A nanobody against a DUF2007 domain, swap by swap

The starting design is a nanobody that lies against two helices of a DUF2007 domain-containing protein from a Chitinophagaceae bacterium. None of these binders was made or tested, so all structures and binding effects are computed.

Target: MEKDWVMVYKTKSPFEAELVKGMLKENEIESVIINQRDSSYGVFGEAYVYVYKDFSEKALQLIQETETQ

Starting binder: QVQLQESGGGLVQAGGSLRLSCVASGRVSSNAVFVWFRQAPGKERKFVAAIMRGVIVYAESVKGRFTISRDNAKNTVHLQMNSLKPEDTAVYYCHSYRLITRPDYWGKGTQVTVSS

A model of the two together, with the target as the first chain:
Amino acid sequence: MEKDWVMVYKTKSPFEAELVKGMLKENEIESVIINQRDSSYGVFGEAYVYVYKDFSEKALQLIQETETQ
Amino acid sequence: QVQLQESGGGLVQAGGSLRLSCVASGRVSSNAVFVWFRQAPGKERKFVAAIMRGVIVYAESVKGRFTISRDNAKNTVHLQMNSLKPEDTAVYYCHSYRLITRPDYWGKGTQVTVSS
């Protein structure tokens, strides 16, 4: 089984990426945050949250569930 | 629709404490993000602390001094501010939204002034 990282969330707010990472960890999903800080074109820094491909569907579901009661 | 109301600001001496509250009226999901921002005169609004369910993030400048908490039963978020410094002087705003849909709810702000 191939273990690739896929992006499940992106944001212009670094604290949001940390919130998402924390929520995924509470649900047993490890994630990494990649920040675009040092691009000469990247005055608009973004943070990306990545998970292993095997967990991507569950991670997306958990993120979507933040929209429900 | 949701309205947010901050309270608990005031004048305090350096080293003192204040506790801010943000009360939401209307329907707010337990999964909503709550964020405290602050804005000093003539400066841009800056992130202070955020909470989503049990996950908490702080700005580096307030770690160890400020504590955010949420009381879902009362639809209230608190910011306990200890060891206050003059540079903490600002209007503190409560902000709430959902990660995807992002309805934009802001409070009117509460003034915190820390004297030397």

Numbering runs sequentially along each chain, without an antibody scheme. The binder's CDR2, V35 and framework residues F37 and F47 cover the helix bearing target F15, L19 and M23. CDR3 reaches target Y9, E16 and E67, while CDR1 meets the C-terminal end. Each mutant carries swaps in the binder and is compared with the parent, the best design so far.

Binder Y97 hydrogen-bonds to target E16. Binder L99 packs against target Y9, E16, V20 and T66, with backbone hydrogen bonds to Y9 and E67. What follows from Y to F at position 97 and L to P at position 99?

Prediction: Binding is much weaker, and no reliable pose emerges. Phenylalanine lacks the hydroxyl and proline the backbone NH, so either could break the hydrogen bonding.

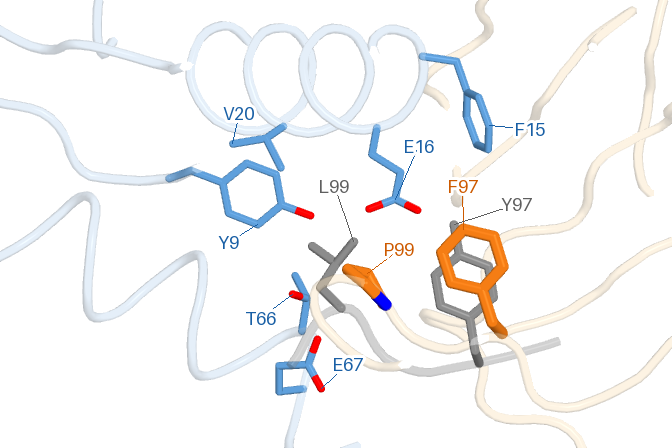
Y to F at position 97 and L to P at position 99 near target Y9, E16 and E67, with old side chains gray, new ones orange and target residues blue. Here and below, any dashes link polar atoms that lie close in one sampled model; the description keeps to bonds found in a majority of the models.

Binder A50 touches target F15 and L19, and binder M52 touches L19 and M23. How do A to T at position 50 and M to F at position 52 fare?

Prediction: The mutant underperforms in silico. Both residues keep their partners and F52 adds target T66, but binder V55 loses M23, V57 loses L19 and N31 loses its bond to T68. The added bulk may displace neighbors.

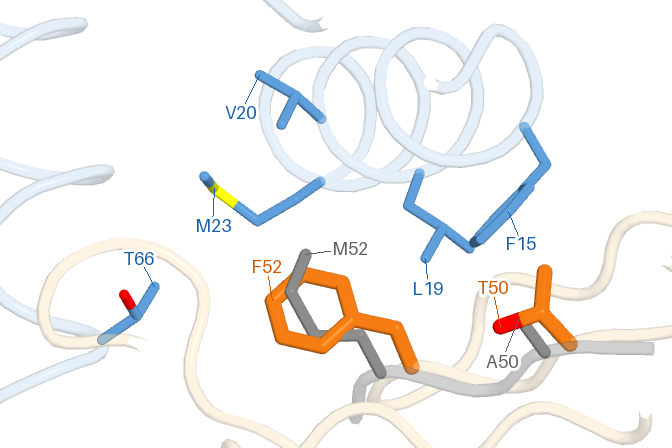
A to T at position 50 and M to F at position 52 beside target F15, L19 and M23.

Binder S29 grazes target T66, T68 and Q69, while binder V57 rests on F15, E18 and L19. What about S to G at position 29 with V to F at position 57?

Prediction: Computed affinity decreases. G29 only brushes Q69 and F57 loses L19, although binder S30 gains a backbone bond with Q69. The ring may fit this helix less well than valine.

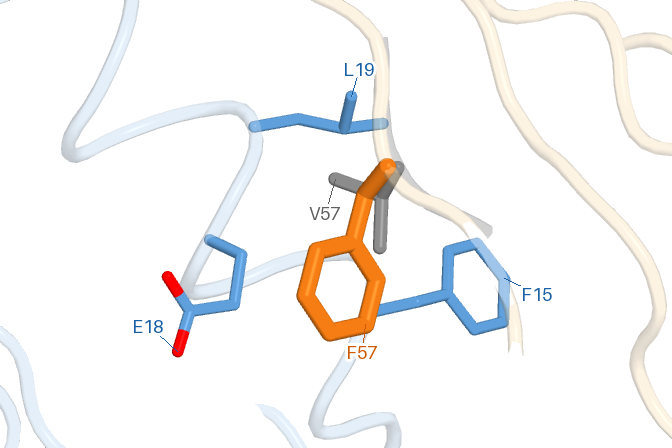
V to F at position 57 beside target F15, E18 and L19.

Binder S30 has no lasting contact, whereas binder N31 hydrogen-bonds to the backbone of target E65 and T68 and touches T66. What do S to T at position 30 and N to G at position 31 do?

Prediction: The effect is positive, and this mutant becomes the parent. G31 gives up those bonds, but T30 pairs backbones with target Q69, binder S29 bonds to the T66 backbone, and binder R53 packs against T66. Glycine may let the loop resettle, though neither swap is isolated.

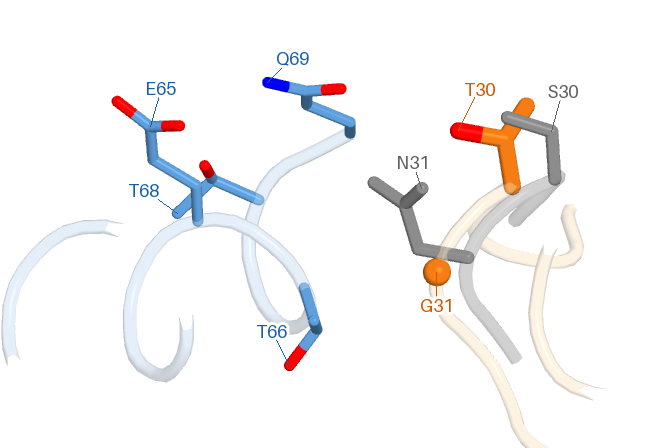
S to T at position 30 and N to G at position 31 near target E65, T66, T68 and Q69.

Binder V57 contacts target F15, E18 and L19. Binder I100 lies against target I63, Q64 and E67, its backbone bonded to E67. How do V to I at position 57 and I to V at position 100 compare?

Prediction: Modelled affinity decreases sharply, and the parent stays. I57 keeps the same partners, and V100 loses only Q64. The contacts hardly explain so large a drop.

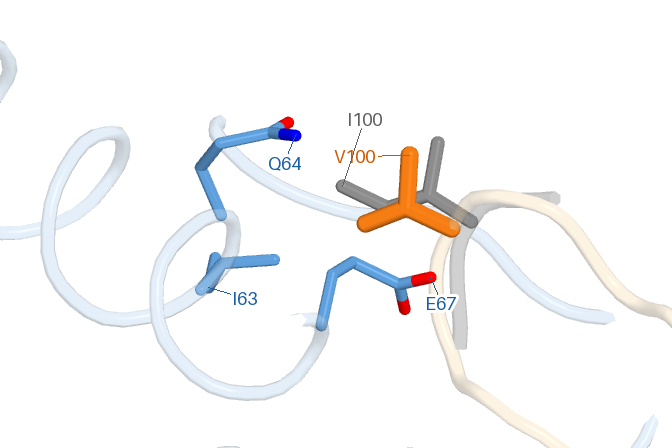
I to V at position 100 against target I63, Q64 and E67.

Binder S29 now bonds to the target T66 backbone, and binder L99 sits among Y9, E16, T66 and E67. What happens with S to Y at position 29 and L to K at position 99?

Prediction: The pair is expected to destabilize the complex greatly, and the pose becomes uncertain. Lysine may bury a charge despite the nearby glutamates, or tyrosine may crowd CDR1.

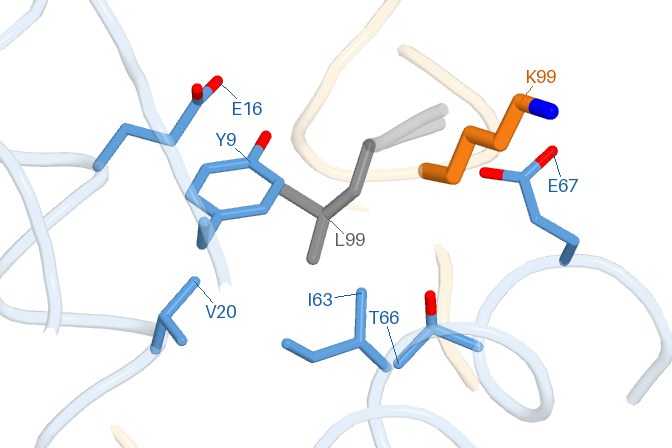
L to K at position 99, overlaid on the parent's pose, among target Y9, E16, V20 and E67.

Binder G31 skims target T66, and binder V35 packs against target F15. Where do G to P at position 31 and V to T at position 35 lead?

Prediction: The effect is strongly negative. P31 reaches Q69 and T35 still meets F15, but binder S29 loses its T66 bond and binder A50 loses L19. Proline may constrain the loop, and a hydroxyl may suit F15 less than a methyl does.

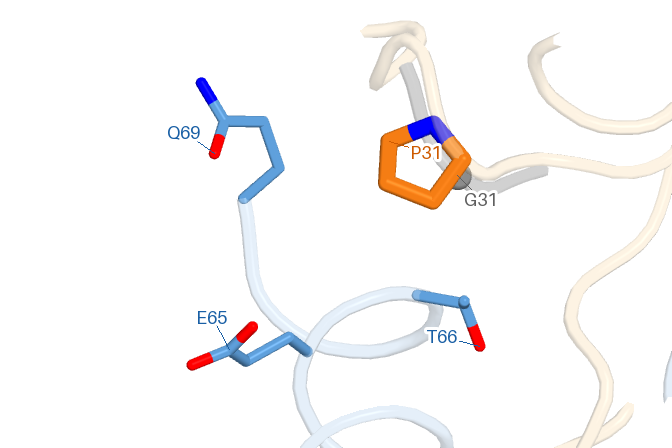
G to P at position 31 near target E65, T66 and Q69.

Binder T101 touches target E67 and hydrogen-bonds to it through both backbone and side chain. What does T to S at position 101 change?

Prediction: Computed affinity is about the same, so the parent is kept. Serine preserves the bonds without the packing, suggesting that the methyl contributes little.

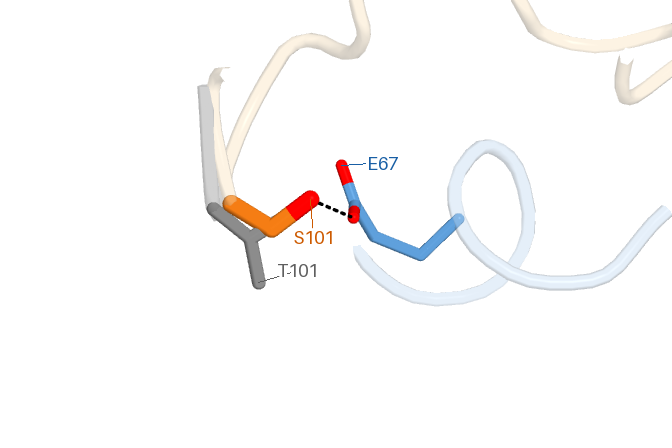
T to S at position 101 beside target E67.

Binder S29 still holds the backbone of target T66. What is the effect of S to T at position 29?

Prediction: Modelled affinity increases, giving a new parent. T29 keeps the bond and also packs against target T68 and Q69, while binder R53 gains a bond to the Q69 backbone. The added methyl probably fills space beside the target's tail.

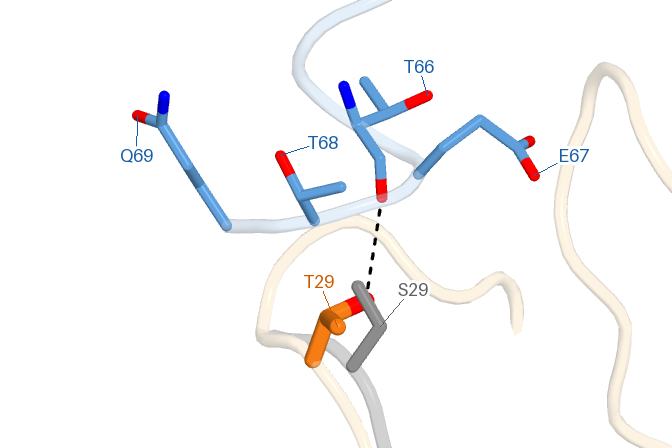
S to T at position 29 beside target T66, T68 and Q69.

Binder R53 touches target T66 and bonds to the Q69 backbone, while binder I100 contacts I63 and E67. How does the complex respond to R to L at position 53 and I to N at position 100?

Prediction: Binding is far weaker in the model. L53 makes only glancing contacts, and N100 trades I63 and E67 for Y9. Binder T29 loses T66 and T68, and binder M52 loses M23. Both swaps plausibly loosen the hold on the target's C-terminal end.

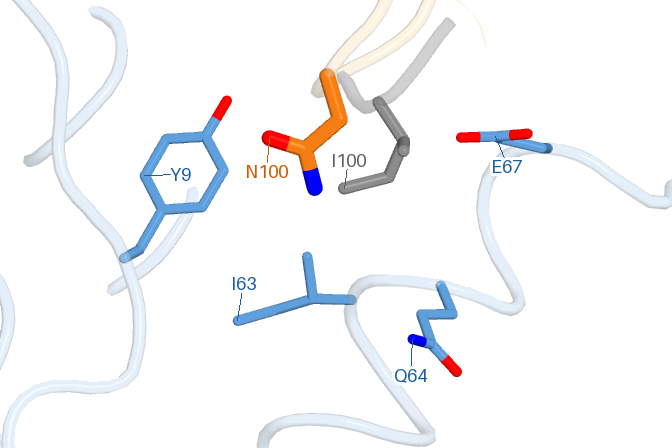
I to N at position 100 near target Y9, I63, Q64 and E67.

Binder V55 covers target L19, G22 and M23. Binder L99 packs against Y9 and E16, with backbone bonds to Y9 and E67. What comes of V to Y at position 55 and L to F at position 99?

Prediction: The mutant underperforms badly in silico. Y55 gains a hydrogen bond to E26, and F99 adds V20 and T66, yet both Y55 and binder A50 are now out of contact with L19. The rings may lift CDR2 off that leucine.

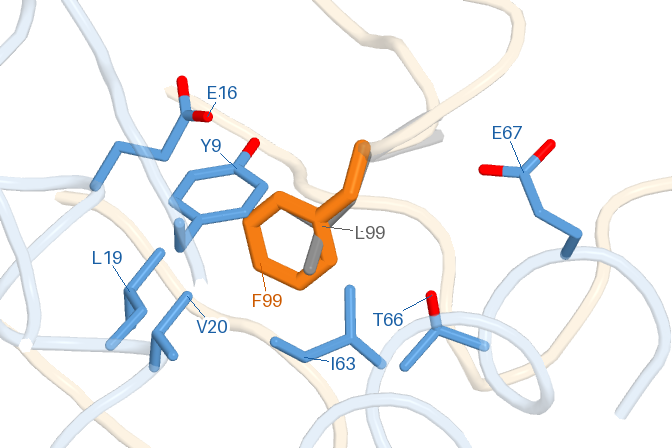
L to F at position 99 among target Y9, E16, V20 and T66.

Binder A50 sits against target F15 and L19, and binder V55 against L19, G22 and M23. What about A to V at position 50 with V to K at position 55?

Prediction: Computed affinity falls steeply, with no dependable pose. Valine may overfill the alanine's space, or lysine may suit the nonpolar patch poorly.

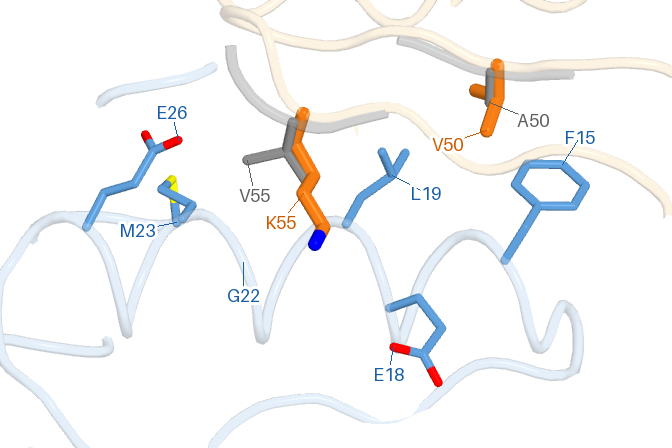
A to V at position 50 and V to K at position 55 near target F15, L19, G22 and M23.

With binder V55 still on target L19, G22 and M23, what does V to I at position 55 do alone?

Prediction: The effect is roughly neutral, and valine stays. I55 keeps those contacts and adds E26, while binder A50 loses L19. Gain and loss may cancel.

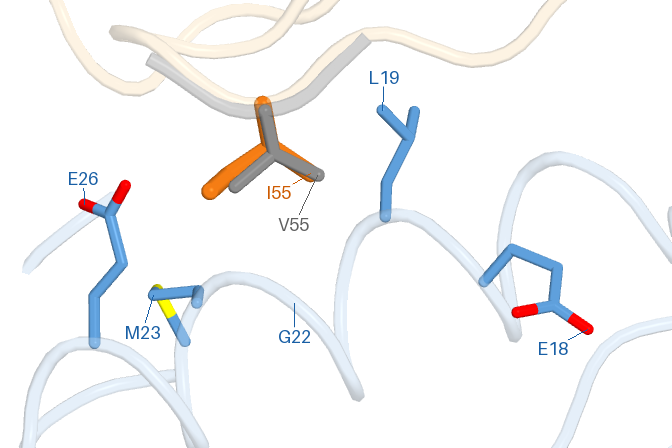
V to I at position 55 beside target L19, G22, M23 and E26.

Binder M52 lies on target L19 and M23, and binder G54 just reaches target E26. What results from M to I at position 52 and G to S at position 54?

Prediction: The pair is expected to stabilize the complex and is carried forward. I52 contacts L19 and T66, S54 hydrogen-bonds to E26, and binder V55 also reaches E26. Binder T29 leaves T66 and T68 to bond with the Q69 backbone, binder R98 bonds to the T66 backbone, and binder V33 loses L19. The hydroxyl beside a carboxylate may help, but so may the branched isoleucine.

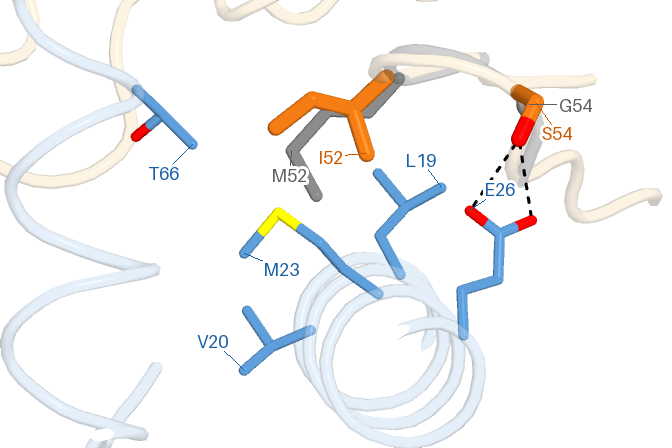
M to I at position 52 and G to S at position 54 near target L19, M23, E26 and T66.

Binder T30 now only brushes target Q69, and binder S54 bonds to target E26. How do T to L at position 30 and S to F at position 54 perform?

Prediction: The effect is strongly negative. L30 finds no stable partner, and F54 merely grazes E26. Binder R53 and R98 rearrange their hydrogen bonds, and binder I52 gains M23. The lost E26 bond is a plausible cause, though not isolated.

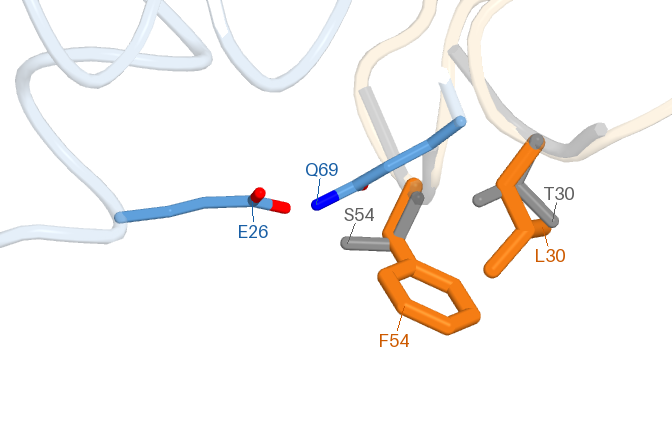
T to L at position 30 and S to F at position 54 near target E26 and Q69.

Binder L99 packs against target Y9, E16 and V20. Binder R102 hydrogen-bonds to Y9 and forms a salt bridge with E16. What happens with L to E at position 99 and R to T at position 102?

Prediction: Modelled binding is much weaker, and no pose can be trusted. Adding a negative charge while removing a positive one probably causes repulsion from target E16 and E67.

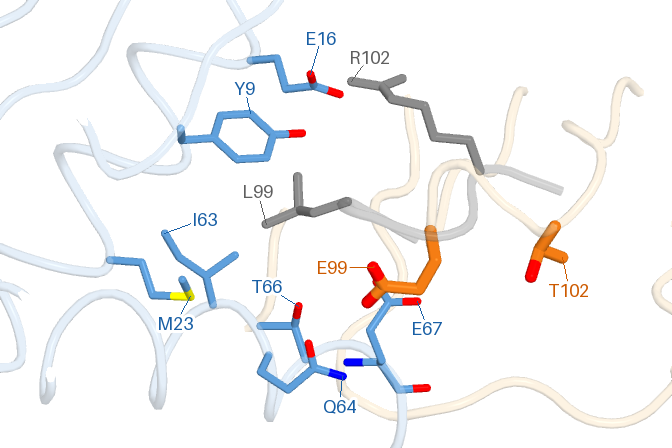
L to E at position 99 and R to T at position 102, overlaid on the parent's pose, near target Y9, E16 and E67.

The best design overall carries T29, T30, G31, I52 and S54. It far outperforms the start in silico, with a confidently modelled interface.

Final binder: QVQLQESGGGLVQAGGSLRLSCVASGRVTTGAVFVWFRQAPGKERKFVAAIIRSVIVYAESVKGRFTISRDNAKNTVHLQMNSLKPEDTAVYYCHSYRLITRPDYWGKGTQVTVSS

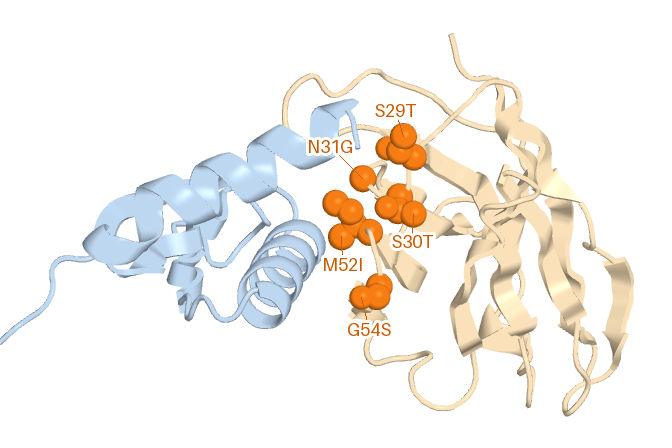
The final complex, with the target pale blue, the binder pale orange and the changed side chains as orange spheres.

What does this target want? The predictions favor a close nonpolar cover over target F15 and L19, supplied by binder V35, F37, F47, A50, I52, V55 and V57, with isoleucine tolerated at 55. In CDR3, they favor keeping L99 and I100 for packing and backbone bonds, Y97 and R102 facing target E16, and a small hydroxyl residue at 101 for target E67. At the edges, they favor binder T29, G31 and R53 beside target Q69, and binder S54 beside target E26.

The predictions discourage new aromatic rings in CDR2, larger residues at 50, proline at 31 or 99, charge at 55 or 99, and shorter side chains at 100. Those warnings all come from paired swaps, so the blame on any single one remains an inference.